# Mutating a nanobody against a Belliella stress responsive A/B barrel domain

The starting design was a nanobody modelled against a strand of the stress responsive A/B barrel domain from Belliella, reaching across to the neighbouring loop and helix. All structures and outcomes described here were computed, and none has been tested by experiment.

Target sequence: MKSRRNFIRKVAFASATATLSGTLVAQSIESQQLYHQVFFWLKPEVNVEEFVIASKMLARCKSVLDFKVGTPADTTKRPVIDDSYSVACLVIFDSVEAHDSYQKDPIHLHFIEDHSAKWTDVKIYDFFV

Starting nanobody: DVQLQASGGGSVQAGGSLRLSCVASQNLSDSYSLGWYRQVPGSQRERVALIKDDIEKYAGSVEGRFTISRDNAKNSIYLQMNNLKPEDSAVYYCRAIGSLSYWGQGTQVTVSS

Backbone model:
């Protein structure tokens, strides 16, 4: 029932099997990247800048392709803009498996252990790009 | 579009060294993650090394032997491969990762025992 995402998530690197001379040519098919978008609501007493700096350790997790962290932008206010969060992180992976490995990474586990008491809410949006 | 051209492959005896180069068609800004991958026929491409800002990451099988680097003035990415082993034989690809992913053409590395 929950496999539709898995069905299209990975167009695997396919071997090109045209072997006229016994040489295999692997035809690379672009795989989707997984964007892991996280929003933190911090307790009022927490220093936001210190939390941002601390979160940068997450970029060192083995499976992370790229990491960005920031705070709400000063865009013109509109009803559809939710700027109530304190910090946003964007973590980029090659796959769901890479994301799952990240969750078990000792660096990630230490971050949660050291900092999870600092937030009141977290929202996560995982999407393919 | 970013175009990447990899070079520097070849044949070498086990224990030897090679340096792979990858030249981009345009300046690779700090926004890109840059990497080297390798593929043995019949297998998926394996990430060998990745560089973003001051962070370098390596596959366990190459750590301590391979070094990724970048030279922004030359729009280039390098992979220094030392103490090569037969199991390092593969086609090596460079990759630039931004909002889109760009791949270079492969360069063959063959390590004989």
């Amino acid at each position: 029932m929950k496999s539709r995402r898995n069905f299209i998530r990975k167009v695997a690197f396919a071997s090109a099997t045209a072997t006229l001379s016994g040489t295999l040519v692997a035809q690379s098919i672009e795989s989707q990247q997984l964007y892991h978008q996280v929003f933190f609501w911090l307790k009022p007493e927490v220093n936001v800048e210190e939390f941002v700096i601390a979160s940068k350790m997450l970029a060192r997790c083995k499976s992370v392709l790229d990491f960005k962290v920031g705070t709400p932008a000063d865009t013109t206010k509109r009803p559809v803009i939710d700027d109530s969060y304190s910090v946003a992180c964007l973590v980029i992976f090659d796959s769901v498996e890479a994301h799952d490995s990240y969750q078990k990474d000792p660096i990630h586990l230490h971050f949660i252990e050291d900092h999870s008491a600092k937030w009141t809410d977290v929202k996560i949006y995982d999407f393919f790009v | 579009d970013v175009q990447l051209q990899a070079s520097g492959g070849g044949s070498v005896q086990a224990g030897g060294s090679l340096r792979l180069s990858c030249v981009a068609s345009q300046n690779l800004s700090d926004s890109y993650s840059l990497g080297w991958y390798r593929q043995v026929p019949g297998s998926q491409r394996e990430r060998v090394a990745l560089i973003k800002d001051d962070i370098e990451k390596y596959a366990g099988s190459v750590e301590g032997r391979f070094t990724i680097s970048r030279d922004n003035a030359k729009n280039s990415i390098y992979l220094q491969m030392n103490n090569l082993k037969p199991e390092d034989s593969a086609v090596y690809y460079c990759r630039a990762i931004g909002s889109l992913s760009y791949w270079g053409q492969g360069t063959q590395v063959t390590v004989s025992s």

Residues are numbered sequentially along each chain, not by an antibody scheme.

The target's L65 lay at the centre of the site. The binder's L50 (CDR2) and I97 (CDR3) rested against it, and S33 (CDR1) hydrogen-bonded to its backbone. In CDR2, K52 formed a salt bridge with target D66, I55 leaned on the target helix at A59 and R60, and K57 hydrogen-bonded to the backbone of target A59, C61 and V64. The binder's framework residue R47 bonded to the backbone of target K62, and R95 in CDR3 paired with target D94.

## 1. Positions 50 and 101

The first candidate combined L to R at position 50 with S to N at position 101, and was predicted to destabilize the complex severely. The binder's L50 had rested on target L65, while S101 in CDR3 only grazed target Q33. The candidate could not be placed reliably on the target. A charge beside a hydrophobic leucine was a plausible cause, although the mutations were not tested separately. Both were discarded.

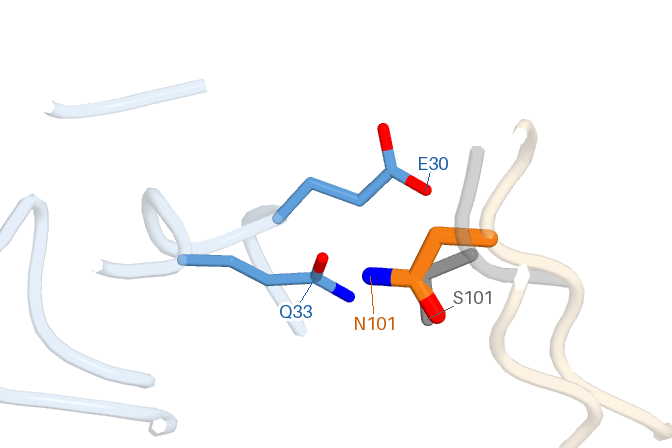
S to N at position 101 is laid onto the earlier pose, with the old side chain in gray, the new one in orange, and target E30 and Q33 in blue. Here and below, any dashes link polar atoms that lie close in one sampled model; the text goes by what most predictions agree on, which may be fewer bonds.

## 2. Positions 52 and 95

With K to Y at position 52 and R to Y at position 95, predicted affinity decreased sharply. The original side chains had formed salt bridges with target D66 and D94, respectively, which uncharged tyrosines cannot do. That loss may explain why no dependable binding mode emerged. The starting design was retained.

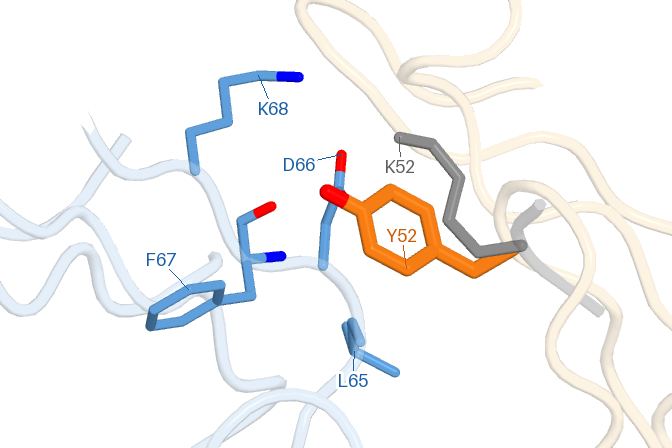
K to Y at position 52 is overlaid on the earlier pose beside target L65, D66, F67 and K68.

## 3. Position 97

I to L at position 97 was expected to reduce affinity. The leucine kept this CDR3 position's contact with target L65 and added one with target Q33, so the contacts alone did not explain the decline. The mutation was dropped.

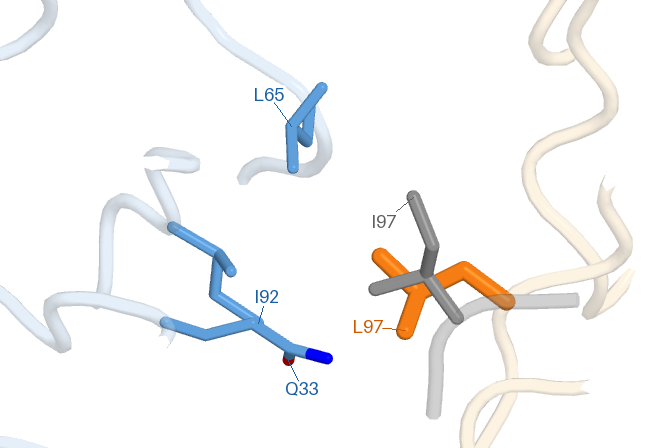
I to L at position 97 is shown with target Q33, L65 and I92.

## 4. Position 100

L to G at position 100 was predicted to be neutral. This CDR3 leucine had no consistent contact with the target, so removing its side chain presumably cost little. The glycine brushed target Q33, the nanobody shifted, and its K57 stopped resting against target K62. The starting design remained the best design so far.

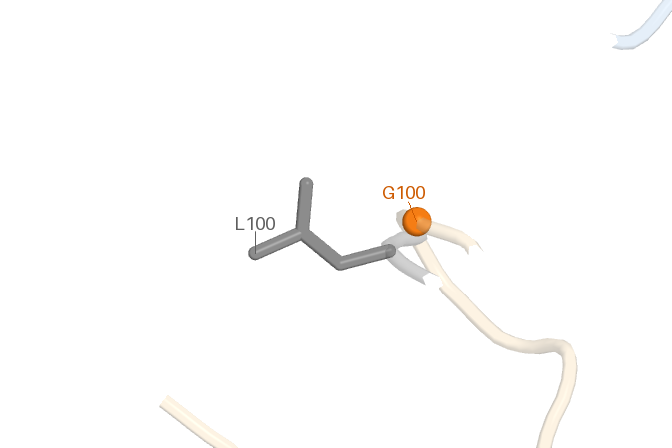
L to G at position 100 is shown with no target residue near enough to draw.

## 5. Positions 30 and 97

D to S at position 30, together with I to F at position 97, was predicted to stabilize the complex. Position 30 in CDR1 had no lasting target contact before or after. At position 97, isoleucine had reached only target L65, whereas phenylalanine lay across target Q33, L65, D66 and I92. The pose adjusted, and the binder's S33 and R95 also settled against target L65.

The broad aromatic ring probably covered this strand surface better, though neither mutation was tested alone. Both were carried forward in the new best design so far.

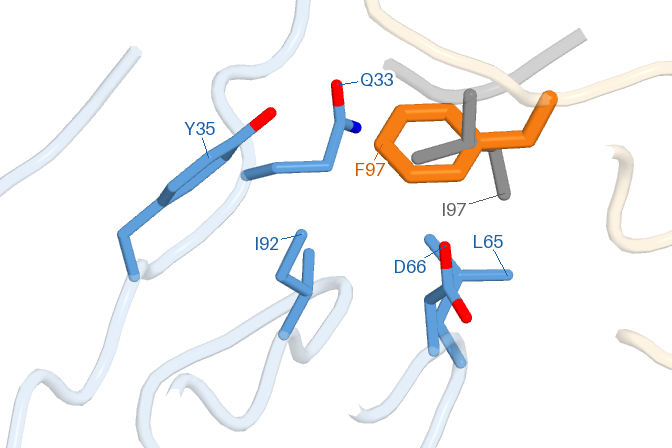
I to F at position 97 is shown among target Q33, Y35, L65, D66 and I92.

## 6. Position 97

F to Y at position 97 left predicted affinity essentially unchanged. Tyrosine preserved the ring's contacts and added a hydrogen bond to target Y35. A hydroxyl must give up bonds to water when it enters an interface, which may have cancelled the gain. The binder kept F97.

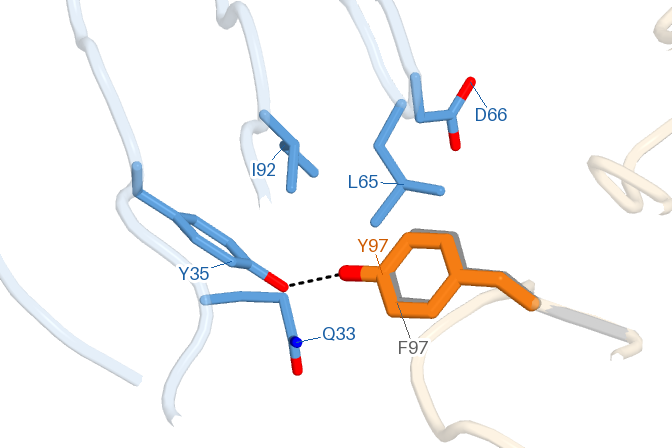
F to Y at position 97 is shown near target Q33, Y35, L65, D66 and I92, with the old binder laid onto the new pose.

## 7. Positions 52 and 55

Pairing K to Y at position 52 with I to Y at position 55 was predicted to be strongly deleterious. The candidate gave up the lysine that paired with target D66 and put a larger ring where isoleucine had met target A59 and R60. Either change could have accounted for the lack of a credible pose, and neither was kept.

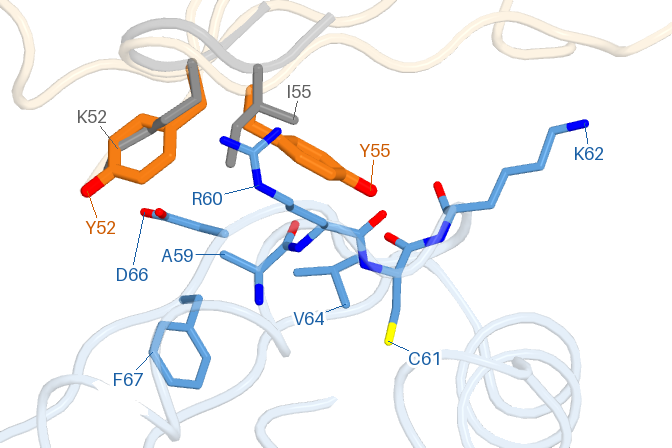
K to Y at position 52 and I to Y at position 55 are overlaid on the earlier pose, near target residues including A59, R60 and D66.

## 8. Position 33

S to L at position 33 was expected to reduce affinity greatly. The binder's serine had sat against target L65 and hydrogen-bonded to its backbone. Leucine has no hydroxyl and needs more room, which probably outweighed any benefit from its hydrophobicity. The modelled complex became unreliable, and serine stayed.

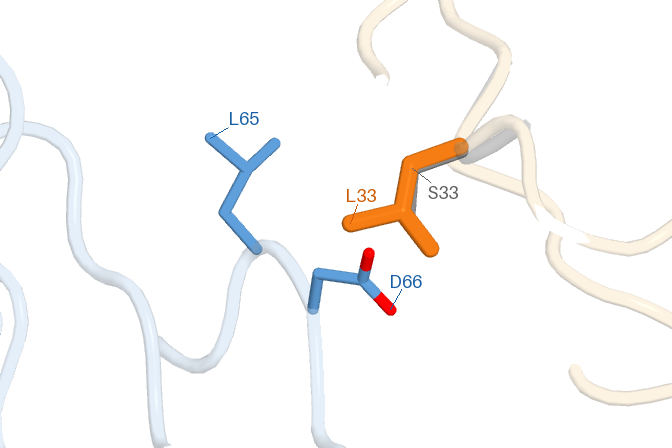
S to L at position 33 is laid onto the earlier pose beside target L65 and D66.

## 9. Positions 54 and 55

After D to V at position 54 and I to S at position 55, predicted affinity decreased steeply. In CDR2, D54 had made no persistent target contact, while I55 had covered target A59 and R60. No trustworthy pose was found. Serine may have been too small and polar to sit against the helix, but the valine could also have disturbed the binder's loop. The pair was set aside.

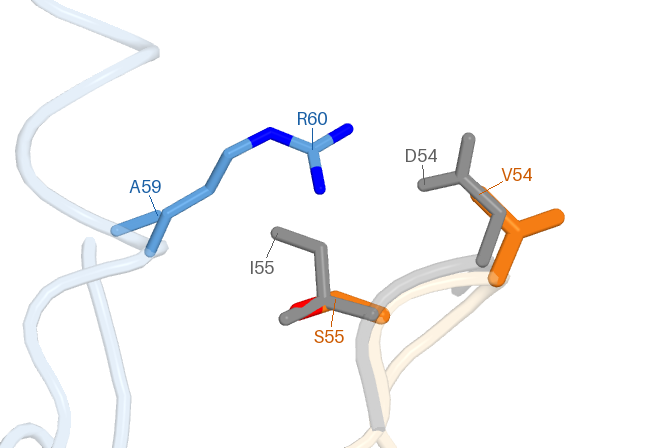
D to V at position 54 and I to S at position 55 appear on the earlier pose with target A59 and R60.

## 10. Position 33

S to F at position 33 was predicted to destabilize the complex markedly. Phenylalanine could not reproduce the serine hydroxyl's bond to the backbone of target L65, and the candidate's placement was uncertain. A ring that suited binder position 97 apparently lacked room here, and it was not adopted.

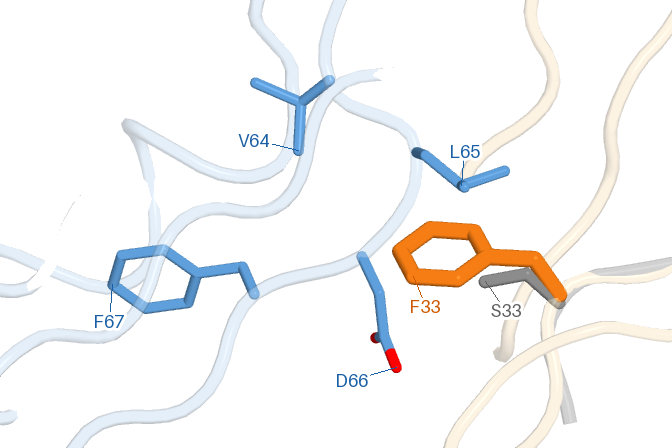
S to F at position 33 is superimposed on the earlier pose beside target V64, L65, D66 and F67.

## 11. Positions 52 and 57

K to E at position 52 with K to W at position 57 was predicted to be highly deleterious. Glutamate put a negative charge where lysine had paired with the acidic target D66. Tryptophan removed an amino group well suited to bonding with the backbone of target A59, C61 and V64. No convincing complex formed in the prediction, and the two effects could not be separated. Both lysines were retained.

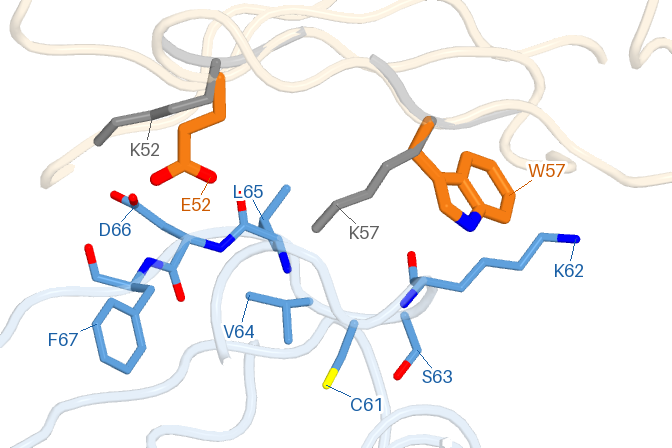
K to E at position 52 and K to W at position 57 are laid onto the earlier pose along target C61 through F67.

## 12. Position 33

S to R at position 33 brought a large decrease in predicted affinity. Arginine could in principle have paired with the nearby target D66, but the candidate had no well-defined pose. Its long side chain probably did not fit where serine had approached target L65, and the mutation was rejected.

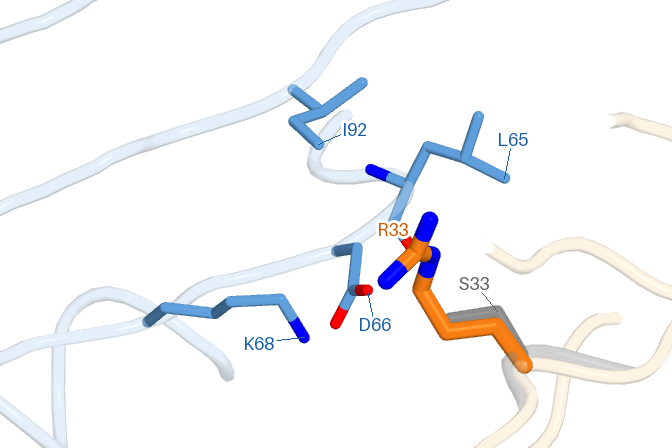
S to R at position 33 appears on the earlier pose with target L65, D66, K68 and I92.

## 13. Position 52

K to Q at position 52 was expected to reduce affinity drastically. The binder's lysine had paired with target D66 while lying near the like-charged target K68. Neutral glutamine removed both the attraction and the possible repulsion, and the nanobody could no longer be positioned with confidence. This single mutation suggested that the salt bridge mattered more, and lysine stayed.

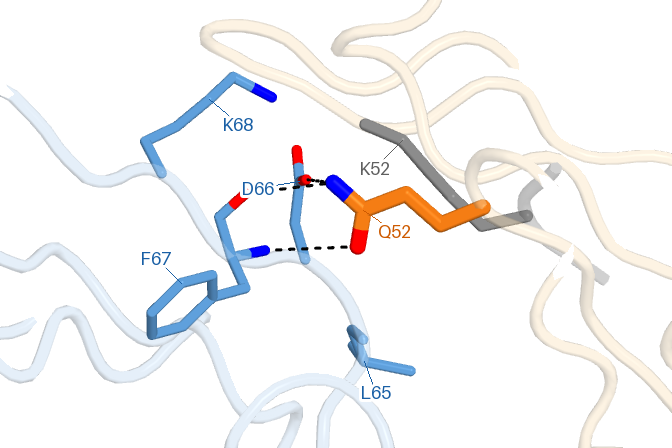
K to Q at position 52 is shown with target L65, D66, F67 and K68.

## 14. Position 33

S to H at position 33 was predicted to be severely deleterious. Histidine can form hydrogen bonds, yet it gave no reliable pose when it replaced the serine beside target L65. Since aliphatic, aromatic, charged and polar replacements had fared alike, size seemed the likeliest shared problem. The best design so far was unchanged.

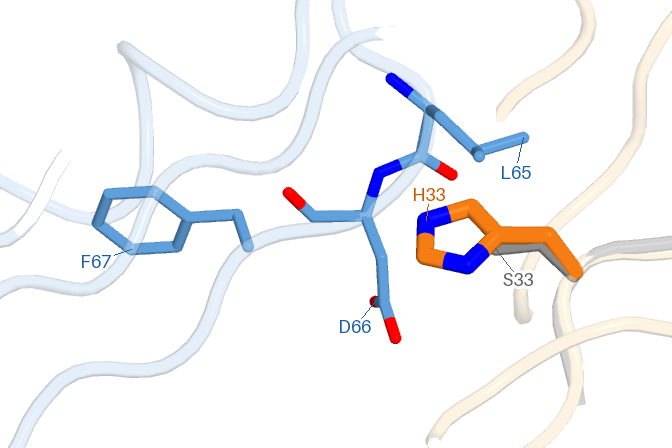
S to H at position 33 is overlaid on the earlier pose next to target L65, D66 and F67.

## 15. Position 99

S to G at position 99 was expected to enhance affinity. Both residues made only glancing contact with target Y35, so direct contacts did not explain the gain. The pose shifted, and glycine's backbone freedom may have let CDR3 settle more comfortably. This candidate became the best design so far.

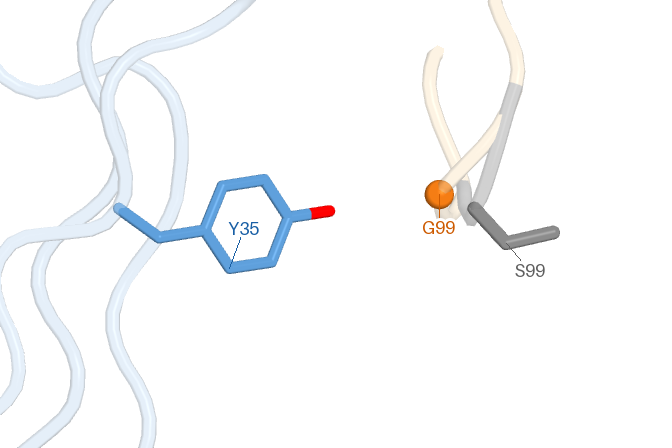
S to G at position 99 is shown near target Y35, with the old binder laid onto the new pose.

## 16. Positions 53 and 100

D to E at position 53 with L to G at position 100 was predicted to destabilize the complex greatly. Neither original residue had held a steady target contact, so the contacts offered no reason for the loss of a dependable pose. The mutation at position 100 had been neutral in candidate 4, but it now sat beside the binder's G99 and might have made CDR3 too flexible. The glutamate could equally have disturbed CDR2. Neither was kept.

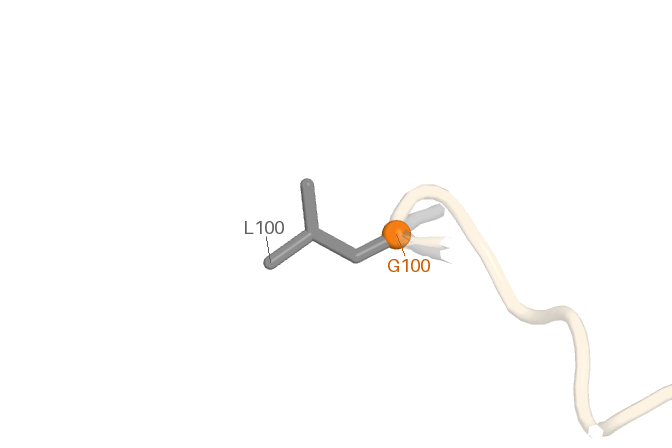
L to G at position 100 is laid onto the earlier pose, with no target residue close enough to draw.

## The final design and what the target favors

The best design overall was candidate 15, carrying D to S at position 30, I to F at position 97 and S to G at position 99. Its predicted affinity was far higher than that of the starting design, and its interface was modelled with moderate confidence. Its framework also took part, with Y37 against target F7, E63 paired with target K62, and R47 bonded to the backbone of target K62 and V64.

Final nanobody: DVQLQASGGGSVQAGGSLRLSCVASQNLSSSYSLGWYRQVPGSQRERVALIKDDIEKYAGSVEGRFTISRDNAKNSIYLQMNNLKPEDSAVYYCRAFGGLSYWGQGTQVTVSS

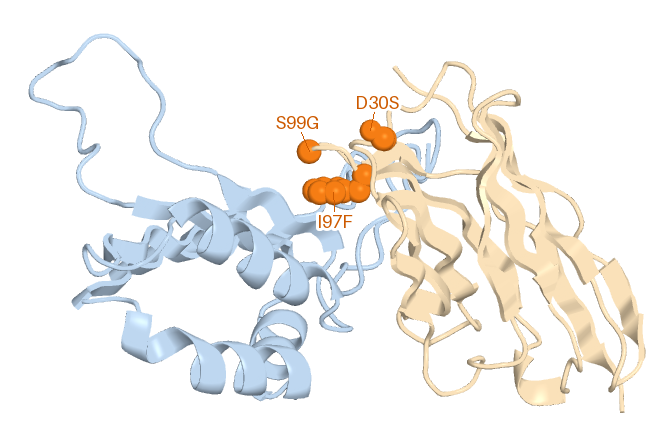
The whole final complex is shown with the target in pale blue, the binder in pale orange, and side chains that differ from the start as orange spheres.

The predictions favor a binder that surrounds target L65 with a hydrophobic residue at position 50, a small hydrogen-bonding serine at 33 and an aromatic ring at 97, where F and Y performed alike. They also favor lysine at 52, opposite target D66, and glycine at 99. The binder's I55 against the target helix, K57 against the target backbone and R95 opposite target D94 appear worth preserving, although these, like its L50, were only mutated in pairs.

The predictions argue most directly against bulk at position 33, loss of the positive charge at 52 and leucine at 97. They also suggest caution with loop residues that make no target contact, since changing these was not always harmless.